# A Nanobody Against a Bacterial Thioredoxin

The target was a bacterial thiol reductase thioredoxin. Its binding site combined a helical stretch, where exposed leucine and alanine lay beside acidic residues, with neighboring loops, one bearing a phenylalanine.

Target sequence: MKILNKYDDIMQFIENNAAVLLYFSGKNCSVCTVLKPKIKESFETHFPKIVLVEVPTDEALETTAKFGVFSLPTMILYIEKKEFLKRGRNMSVPLFVEEVKRVYELYFEDKK

Starting nanobody: EVQLVESGGGLVQAGGSLRLSCVASGITISKNRTAWYRQPPGNERDWVATIYEDKTAYADSVKGRFTVSRDNAKNTLYLQMNSLEPEDTATYYCWDLNYEIWGQGTLVTVSS

Predicted structure:
Amino acid sequence: MKILNKYDDIMQFIENNAAVLLYFSGKNCSVCTVLKPKIKESFETHFPKIVLVEVPTDEALETTAKFGVFSLPTMILYIEKKEFLKRGRNMSVPLFVEEVKRVYELYFEDKK
Amino acid sequence: EVQLVESGGGLVQAGGSLRLSCVASGITISKNRTAWYRQPPGNERDWVATIYEDKTAYADSVKGRFTVSRDNAKNTLYLQMNSLEPEDTATYYCWDLNYEIWGQGTLVTVSS
């Protein structure tokens, strides 16, 4: 995953890429450690046009707050500069993939 | 059992100062990521300031006027608010990320 920690850098990245998933992590977050590889593998398999960005929140207090992140991990999906999905630690990876798939297909596969 | 209790709110004239306190019970906040948020009347809850270890961060609207601090011996988070403006009128909440809990809030009213 690409690592960004400054709010303005992340916003610029979202503006310059068609689809971005932000993954907010913490140093002492065991759920973050377990969930990250599952999300990475699932998205690389199913959503190659979505760029994955990790935000290490221990180094990004202001950024974390500005994105409204109240728990770790938190995932936020942006497509064309708009937030589409936001999910926390109690999410089901298969269900999240299905939610993302519906949005992904609308944006990238049904152009005609 | 586990509780955050804010105090120190009240009515103050523009240009004045207030110091808010957040006393933690049933948990120790000395190493936690703790924050102040505020909810203006009829609006959503906005981030104000965060303290984590020896780091602090502030919303742009309060930088230079507000200071977040912690007294570990008293298990208490503080918010020193100077040069208050009518736009600072809100209910102020204490938040602890490690326990994912909110206090009940303390009202600050800034008159012009």

All structures and binding effects described here were computed, and none was measured. Numbering is sequential along each chain and follows no antibody scheme.

Initially, the nanobody's Tyr37, Trp95, Leu97 and Trp102 gathered around target Phe70, while its Arg33, Thr50, Tyr52 and Ala57 met target Leu61. Several salt bridges accompanied these two clusters. Each step introduced mutations into the template, meaning the best design so far.

## Step 1: Leu97Pro and Glu100Asp

Both mutations lay in CDR3, where Leu97 touched target Phe70 and Glu100 met target Ser71 and Arg89. Predicted affinity decreased sharply, and the pair was discarded. No reliable complex emerged. Proline may have distorted the loop, or the shorter aspartate may have lost the salt bridge to Arg89.

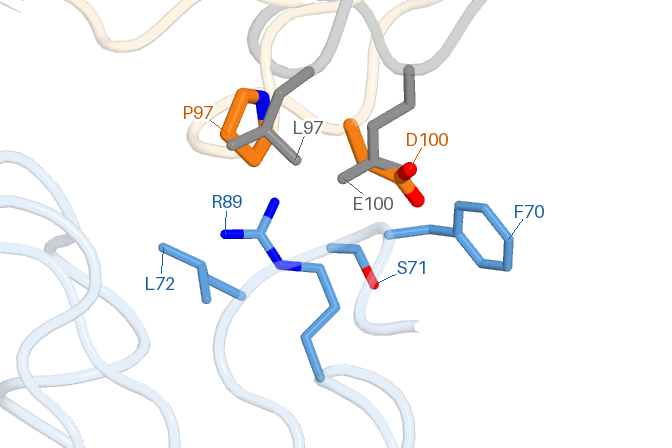
Leu97Pro and Glu100Asp beside target Phe70, Ser71 and Arg89, with old side chains gray, new ones orange and target residues blue. Throughout, dashed lines are the polar contacts of just the one model drawn; only those that persist from model to model count as bonds in the text.

## Step 2: Arg33Tyr and Lys55Ser

Arg33 in CDR1 touched target Leu61, hydrogen-bonded to Thr57 and paired with Asp58. Lys55 in CDR2 engaged target Glu59 and the Asp58 backbone. The predicted effect was neutral, so the template stayed.

Tyr33 lay against target Leu61 and Thr64 and hydrogen-bonded to the Leu61 backbone, while Ser55 only grazed Leu61. The binder's Tyr52 and Asp60 also lost polar links. The new packing may have offset these losses.

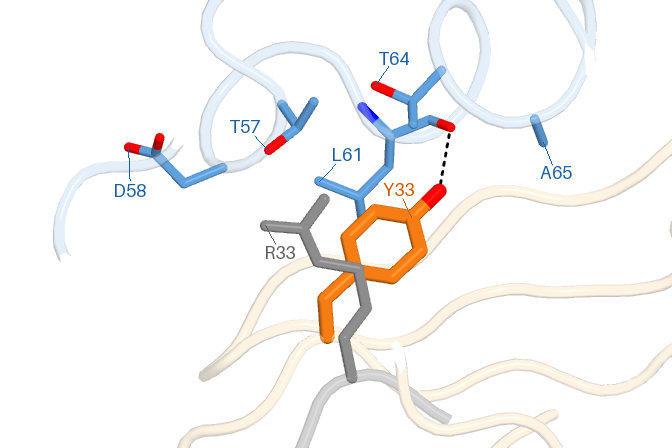
Arg33Tyr beside target Thr57, Asp58, Leu61 and Thr64.

## Step 3: Thr50Ile and Leu97Asn

Thr50 in CDR2 rested on target Leu61, and Leu97 on target Phe70. The calculation strongly disfavored their replacement, which was dropped. The variant had no dependable placement. Asparagine was plausibly too polar beside a phenyl ring, and isoleucine may have crowded Leu61.

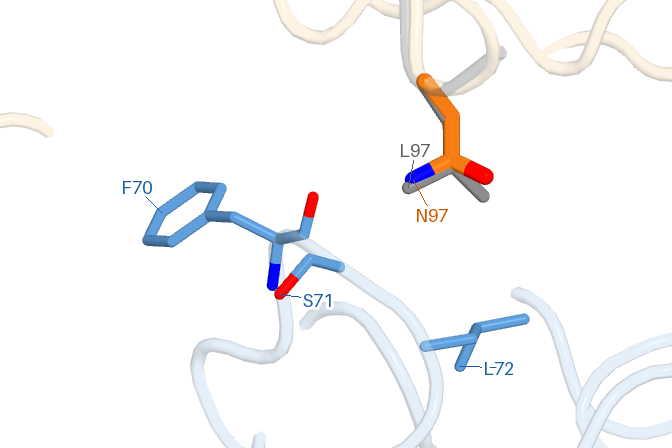
Leu97Asn, superimposed on the template's pose, near target Phe70, Ser71 and Leu72.

## Step 4: Thr50Leu and Ala57Asp

Both original CDR2 residues touched target Leu61, and Ala57 also met Glu62. By the model, the variant was much less likely to bind, and it was set aside. Its contacts could not be assigned, but repulsion between Asp57 and target Glu62, or extra bulk at position 50, could have been responsible.

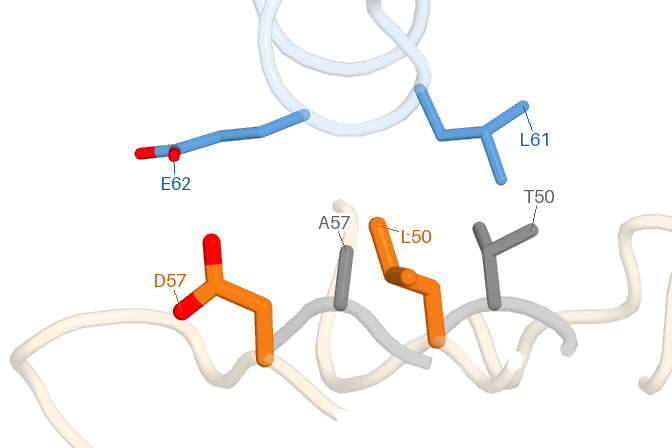
Ala57Asp and Thr50Leu beside target Leu61 and Glu62.

## Step 5: Thr50Asn and Lys55Arg

These mutations altered Thr50, against target Leu61, and Lys55, linked to target Asp58 and Glu59. The predicted effect was strongly negative, leaving the template unchanged. The binding geometry was uncertain. Arginine conserved the charge, so a polar amide beside Leu61 was a plausible cause, though not an isolated one.

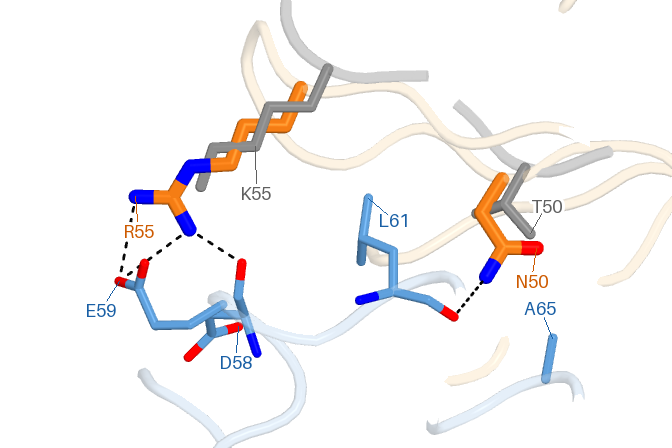
Lys55Arg and Thr50Asn near target Asp58, Glu59 and Leu61.

## Step 6: Arg33Tyr and Thr34Leu

Arg33 contacted target Thr57, Asp58 and Leu61, whereas its CDR1 neighbor Thr34 had no lasting partner. Predicted affinity increased, and both mutations entered the template.

Tyr33 again met target Leu61 and Thr64 and bonded to the Leu61 backbone. The Asp58 salt bridge disappeared, as did hydrogen bonds from binder Tyr52 and Lys55 and the pairing of binder Asp60 with target Lys66. Leu34 made no steady contact. The difference from step 2 could have reflected retention of Lys55, support of the loop by Leu34, or both.

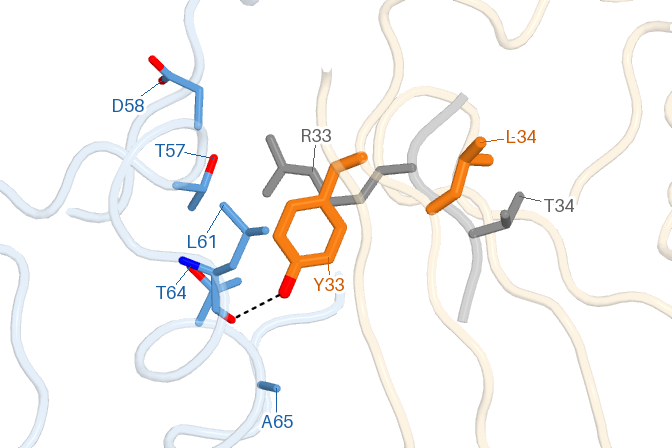
Arg33Tyr and Thr34Leu with target Asp58, Leu61 and Thr64.

## Step 7: Tyr33Arg and Lys55Arg

Tyr33 lay against target Leu61 and Thr64, and Lys55 paired with target Glu59. With arginine at both positions, the modelled interaction got weaker, and neither was kept.

Arg33 recovered its bonds to target Thr57 and Asp58, and binder Arg55 and Tyr52 hydrogen-bonded to Asp58. These gains apparently did not repay the loss of the tyrosine contacts and the Glu59 salt bridge.

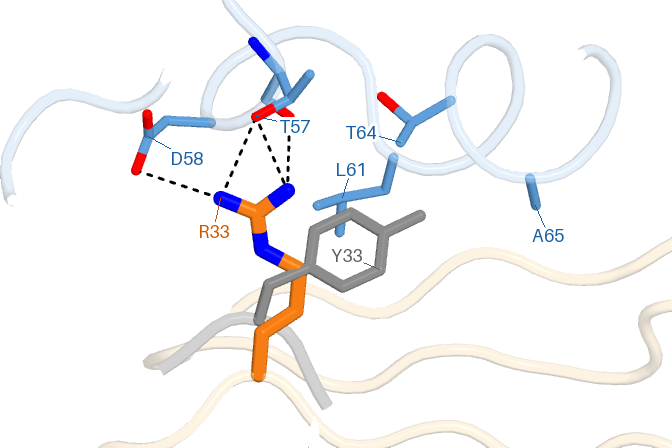
Tyr33Arg beside target Thr57, Asp58 and Leu61.

## Step 8: Tyr33Trp and Tyr52Arg

Both tyrosines touched target Leu61, with Tyr33 also reaching Thr64 and Tyr52, in CDR2, reaching Asp58. A large decrease in predicted affinity ruled out the pair. No trustworthy arrangement was found. Tryptophan may have been too broad for the tyrosine's place, or arginine may have removed useful aromatic packing.

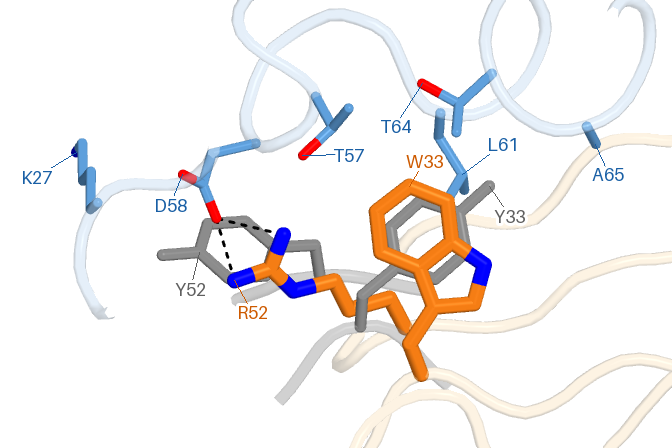
Tyr33Trp and Tyr52Arg near target Lys27, Asp58, Leu61 and Thr64.

## Step 9: Tyr33Thr and Thr56Leu

Tyr33 engaged target Leu61 and Thr64, while Thr56 in CDR2 merely brushed Leu61. The variant was strongly disfavored by the calculation and abandoned. Thr33 scarcely reached target Asp58 and Leu61, and Leu56 remained peripheral. Threonine was probably too short to stand in for the phenol ring.

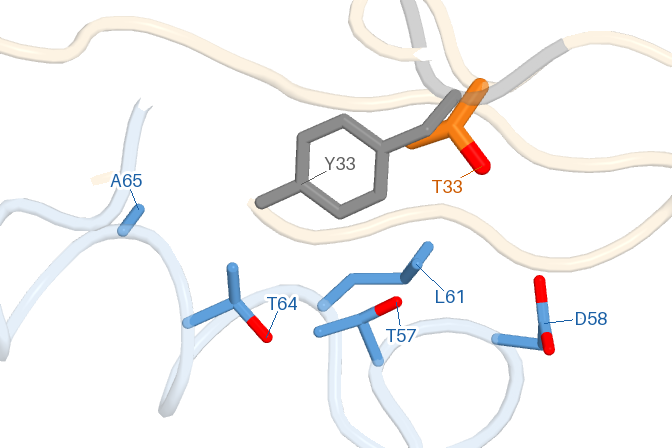
Tyr33Thr beside target Asp58, Leu61 and Thr64.

## Step 10: Lys31Gly and Tyr52Phe

Lys31 in CDR1 had no steady contact, and Tyr52 lay on target Asp58 and Leu61. The predicted effect was positive, and the variant became the template.

Gly31 lightly touched target Asn28, Phe52 added target Lys27 to the existing contacts, and Tyr33 gained target Thr57. The Tyr52 hydroxyl was probably dispensable, since that residue's hydrogen bond had gone in step 6. Removing a lysine near target Lys27 may also have eased approach.

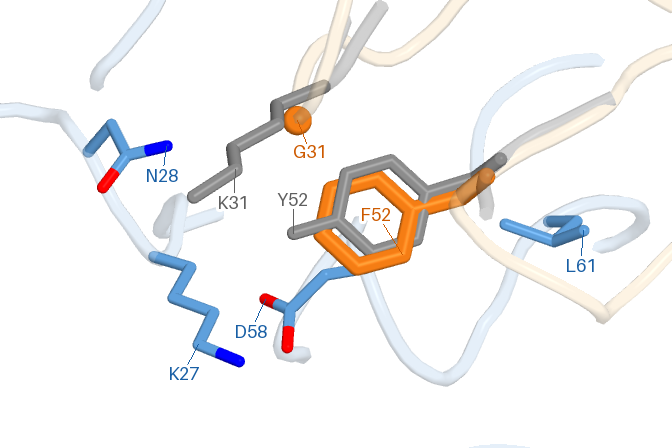
Tyr52Phe and Lys31Gly near target Lys27, Asn28, Asp58 and Leu61.

## Step 11: Tyr33Asp and Lys55Arg

Tyr33 now spanned target Thr57, Leu61 and Thor64, and Lys55 still paired with target Glu59. The modelled interaction became far weaker, so the template stood. Although contacts were unresolved, aspartate removed the ring and probably brought negative charge near target Asp58. The share due to Arg55 was unknown.

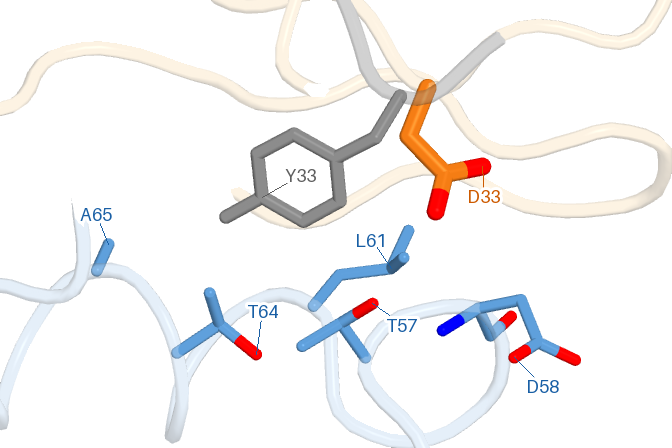
Tyr33Asp, superimposed on the template's pose, near target Thr57, Asp58 and Leu61.

## Step 12: Lys55Arg and Leu97Pro

Lys55 formed the salt bridge to target Glu59, while Leu97 by now touched target Phe70, Ser71 and Leu72. The model judged binding much less likely, and both mutations were dropped. As in step 1, no convincing complex appeared, consistent with proline disturbing CDR3, although it was never tested alone.

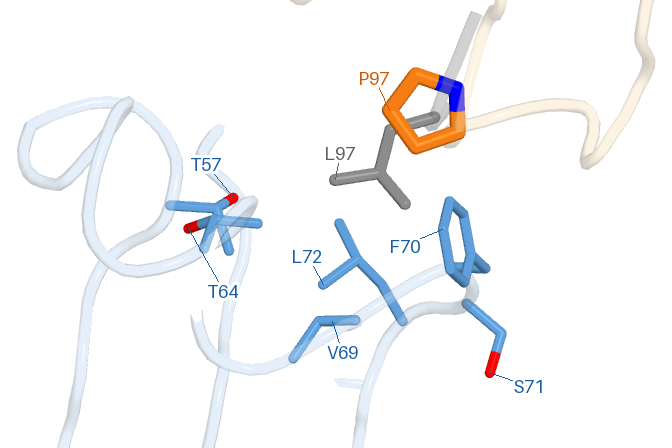
Leu97Pro, superimposed on the template's pose, beside target Phe70, Ser71 and Leu72.

## Step 13: Asn32Ser and Tyr99His

Neither Asn32 in CDR1 nor Tyr99 in CDR3 touched the target consistently. The calculation favored the mutations, and both were carried forward.

The new residues also lacked steady contacts. Elsewhere, binder Glu100 gained a hydrogen bond to target Ser71, and binder Phe52 left target Leu61. The contacts did not clearly explain the gain, which may have come from altered loop shape.

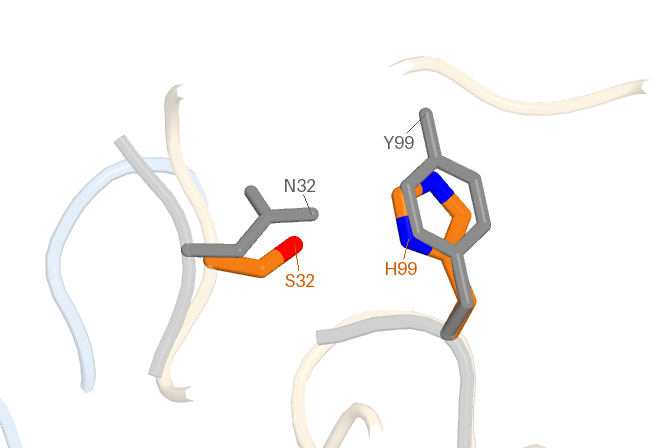
Asn32Ser and Tyr99His, with no target residue close enough to be drawn.

## Step 14: Ala57His and Leu97Met

Ala57 sat against target Leu61 and Glu62, and Leu97 against target Thr57, Phe70, Ser71 and Leu72. Predicted affinity fell steeply, and the template was retained. The variant could not be placed reliably. Histidine may have crowded the helix, or flexible methionine may have fitted less snugly than leucine.

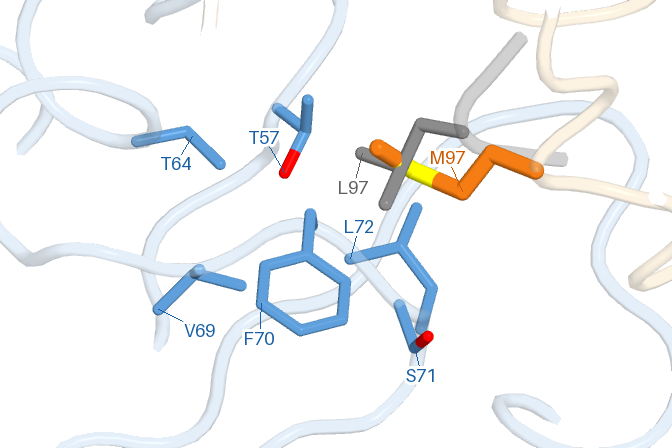
Leu97Met among target Thr57, Phe70, Ser71 and Leu72.

## Step 15: Thr50Lys and Ala57Phe

The small side chains of Thr50 and Ala57 both met target Leu61, with Ala57 also beside Glu62. Enlarging them had a strongly negative predicted effect, and neither change survived. No clear binding mode remained, suggesting too little room against the helix.

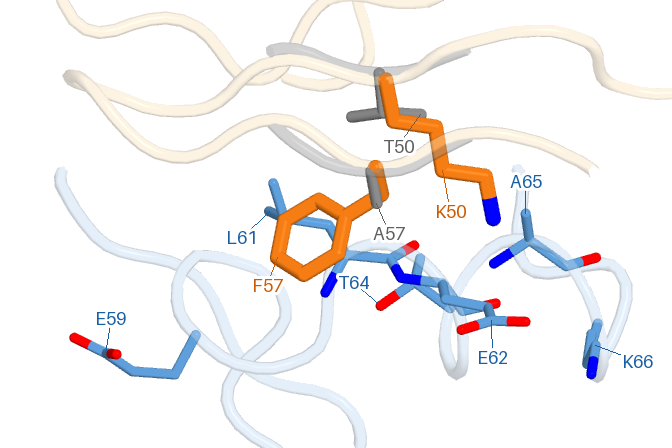
Ala57Phe and Thr50Lys, superimposed on the template's pose, near target Leu61, Glu62 and Ala65.

## Step 16: Tyr33Ile and Phe52Tyr

Tyr33 covered target Thr57, Leu61 and Thor64, while Phe52 touched target Lys27 and Asp58. The modelled interaction weakened greatly, and the pair was rejected.

Ile33 lost target Thr64 and the Leu61 backbone bond, and Tyr52 exchanged Lys27 for Leu61. Binder Glu53, Leu97 and Glu100 lost links to target Lys27, Thr57 and Ser71, respectively, suggesting a shift across the interface.

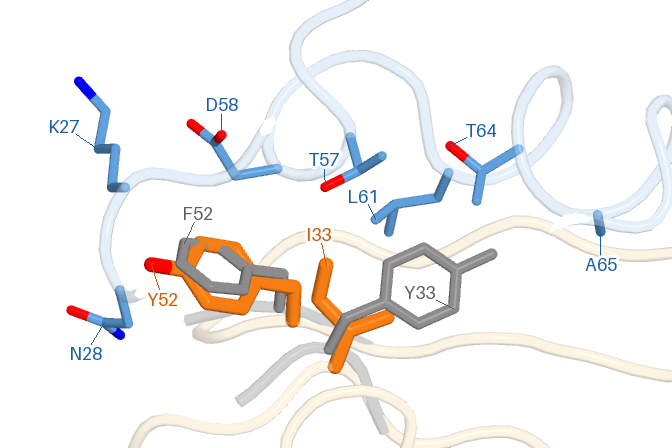
Tyr33Ile and Phe52Tyr near target Lys27, Asp58, Leu61 and Thr64.

## Step 17: Ala57Thr and Leu97Ile

Ala57 faced target Leu61 and Glu62, and Leu97 met target Thr57 and the Phe70 loop. The calculation heavily disfavored the variant, which was not adopted. Its orientation was uncertain. Both replacements branched next to the backbone, which may have hindered close packing.

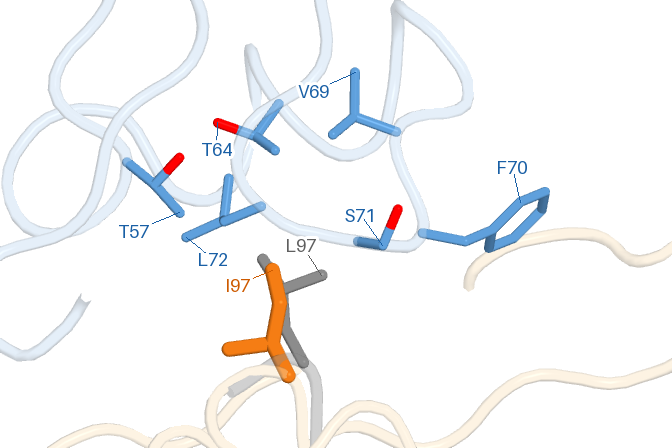
Leu97Ile among target Thr57, Phe70, Ser71 and Leu72.

## Step 18: Tyr33Val and Leu97Ile

Tyr33 held the target helix and Leu97 the Phe70 loop, and both touched target Thr57. Predicted affinity decreased greatly, leaving the template in place.

Val33 kept only its packing against target Leu61. Ile97 retained the loop contacts and added target Val69 but lost Thr57, while binder Glu100 lost its hydrogen bond. Loss of the tyrosine probably contributed, though isoleucine could have shared responsibility.

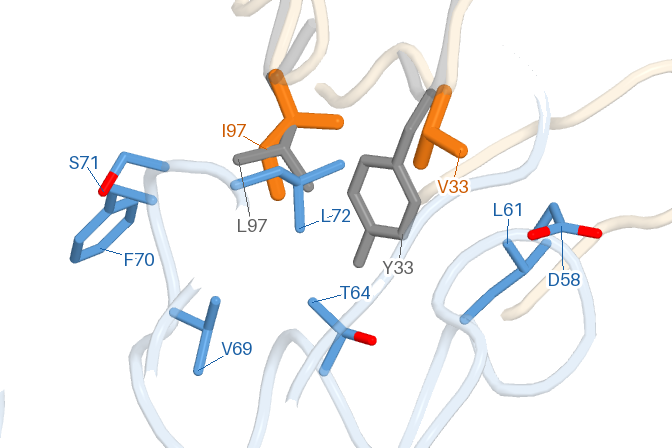
Leu97Ile and Tyr33Val near target Leu61, Val69, Phe70 and Leu72.

## The resulting design

The best design came from step 13 and carried Lys31Gly, Asn32Ser, Arg33Tyr, Thr34Leu, Tyr52Phe and Tyr99His. Its predicted affinity was far above that of the start, and its interface was modelled with confidence.

Final nanobody: EVQLVESGGGLVQAGGSLRLSCVASGITISGSYLAWYRQPPGNERDWVATIFEDKTAYADSVKGRFTVSRDNAKNTLYLQMNSLEPEDTATYYCWDLNHEIWGQGTLVTVSS

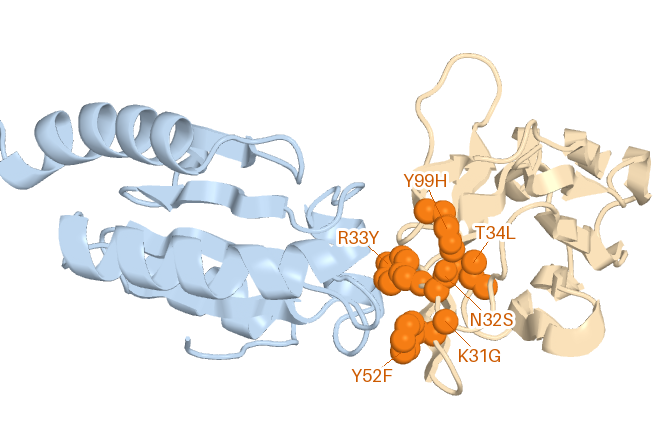
The final complex, with the target pale blue, the binder pale orange and side chains differing from the start as orange spheres.

## What the target asked of a binder

The predictions favored close packing around target Leu61 and Phe70. At Leu61, the preferred binder combined small Thr50 and Ala57 with Tyr33, which offered both a ring and a hydrogen bond to the backbone. Its Trp47 covered target Glu62 and Ala65 nearby. At Phe70, the binder's Leu97 worked alongside aromatic Tyr37, Trp95 and Trp102, although these aromatics, like Trp47, were never varied.

Around these patches, the favored design placed Phe52 against target Lys27 and Asp58, and bonded the Gly31 backbone to target Asn28. Binder Glu53, Lys55 and Glu100 supplied complementary charges for target Lys27, Glu59 and Arg89, respectively.

The calculation disfavored every variant that replaced Tyr33 or Leu97, enlarged Thr50 or Ala57, or put arginine at position 55. Because mutations always came in pairs, these were patterns and not separate verdicts on each residue. Overall, the predictions favored side chains that fitted the two hydrophobic patches, even at the cost of some hydrogen bonds and salt bridges.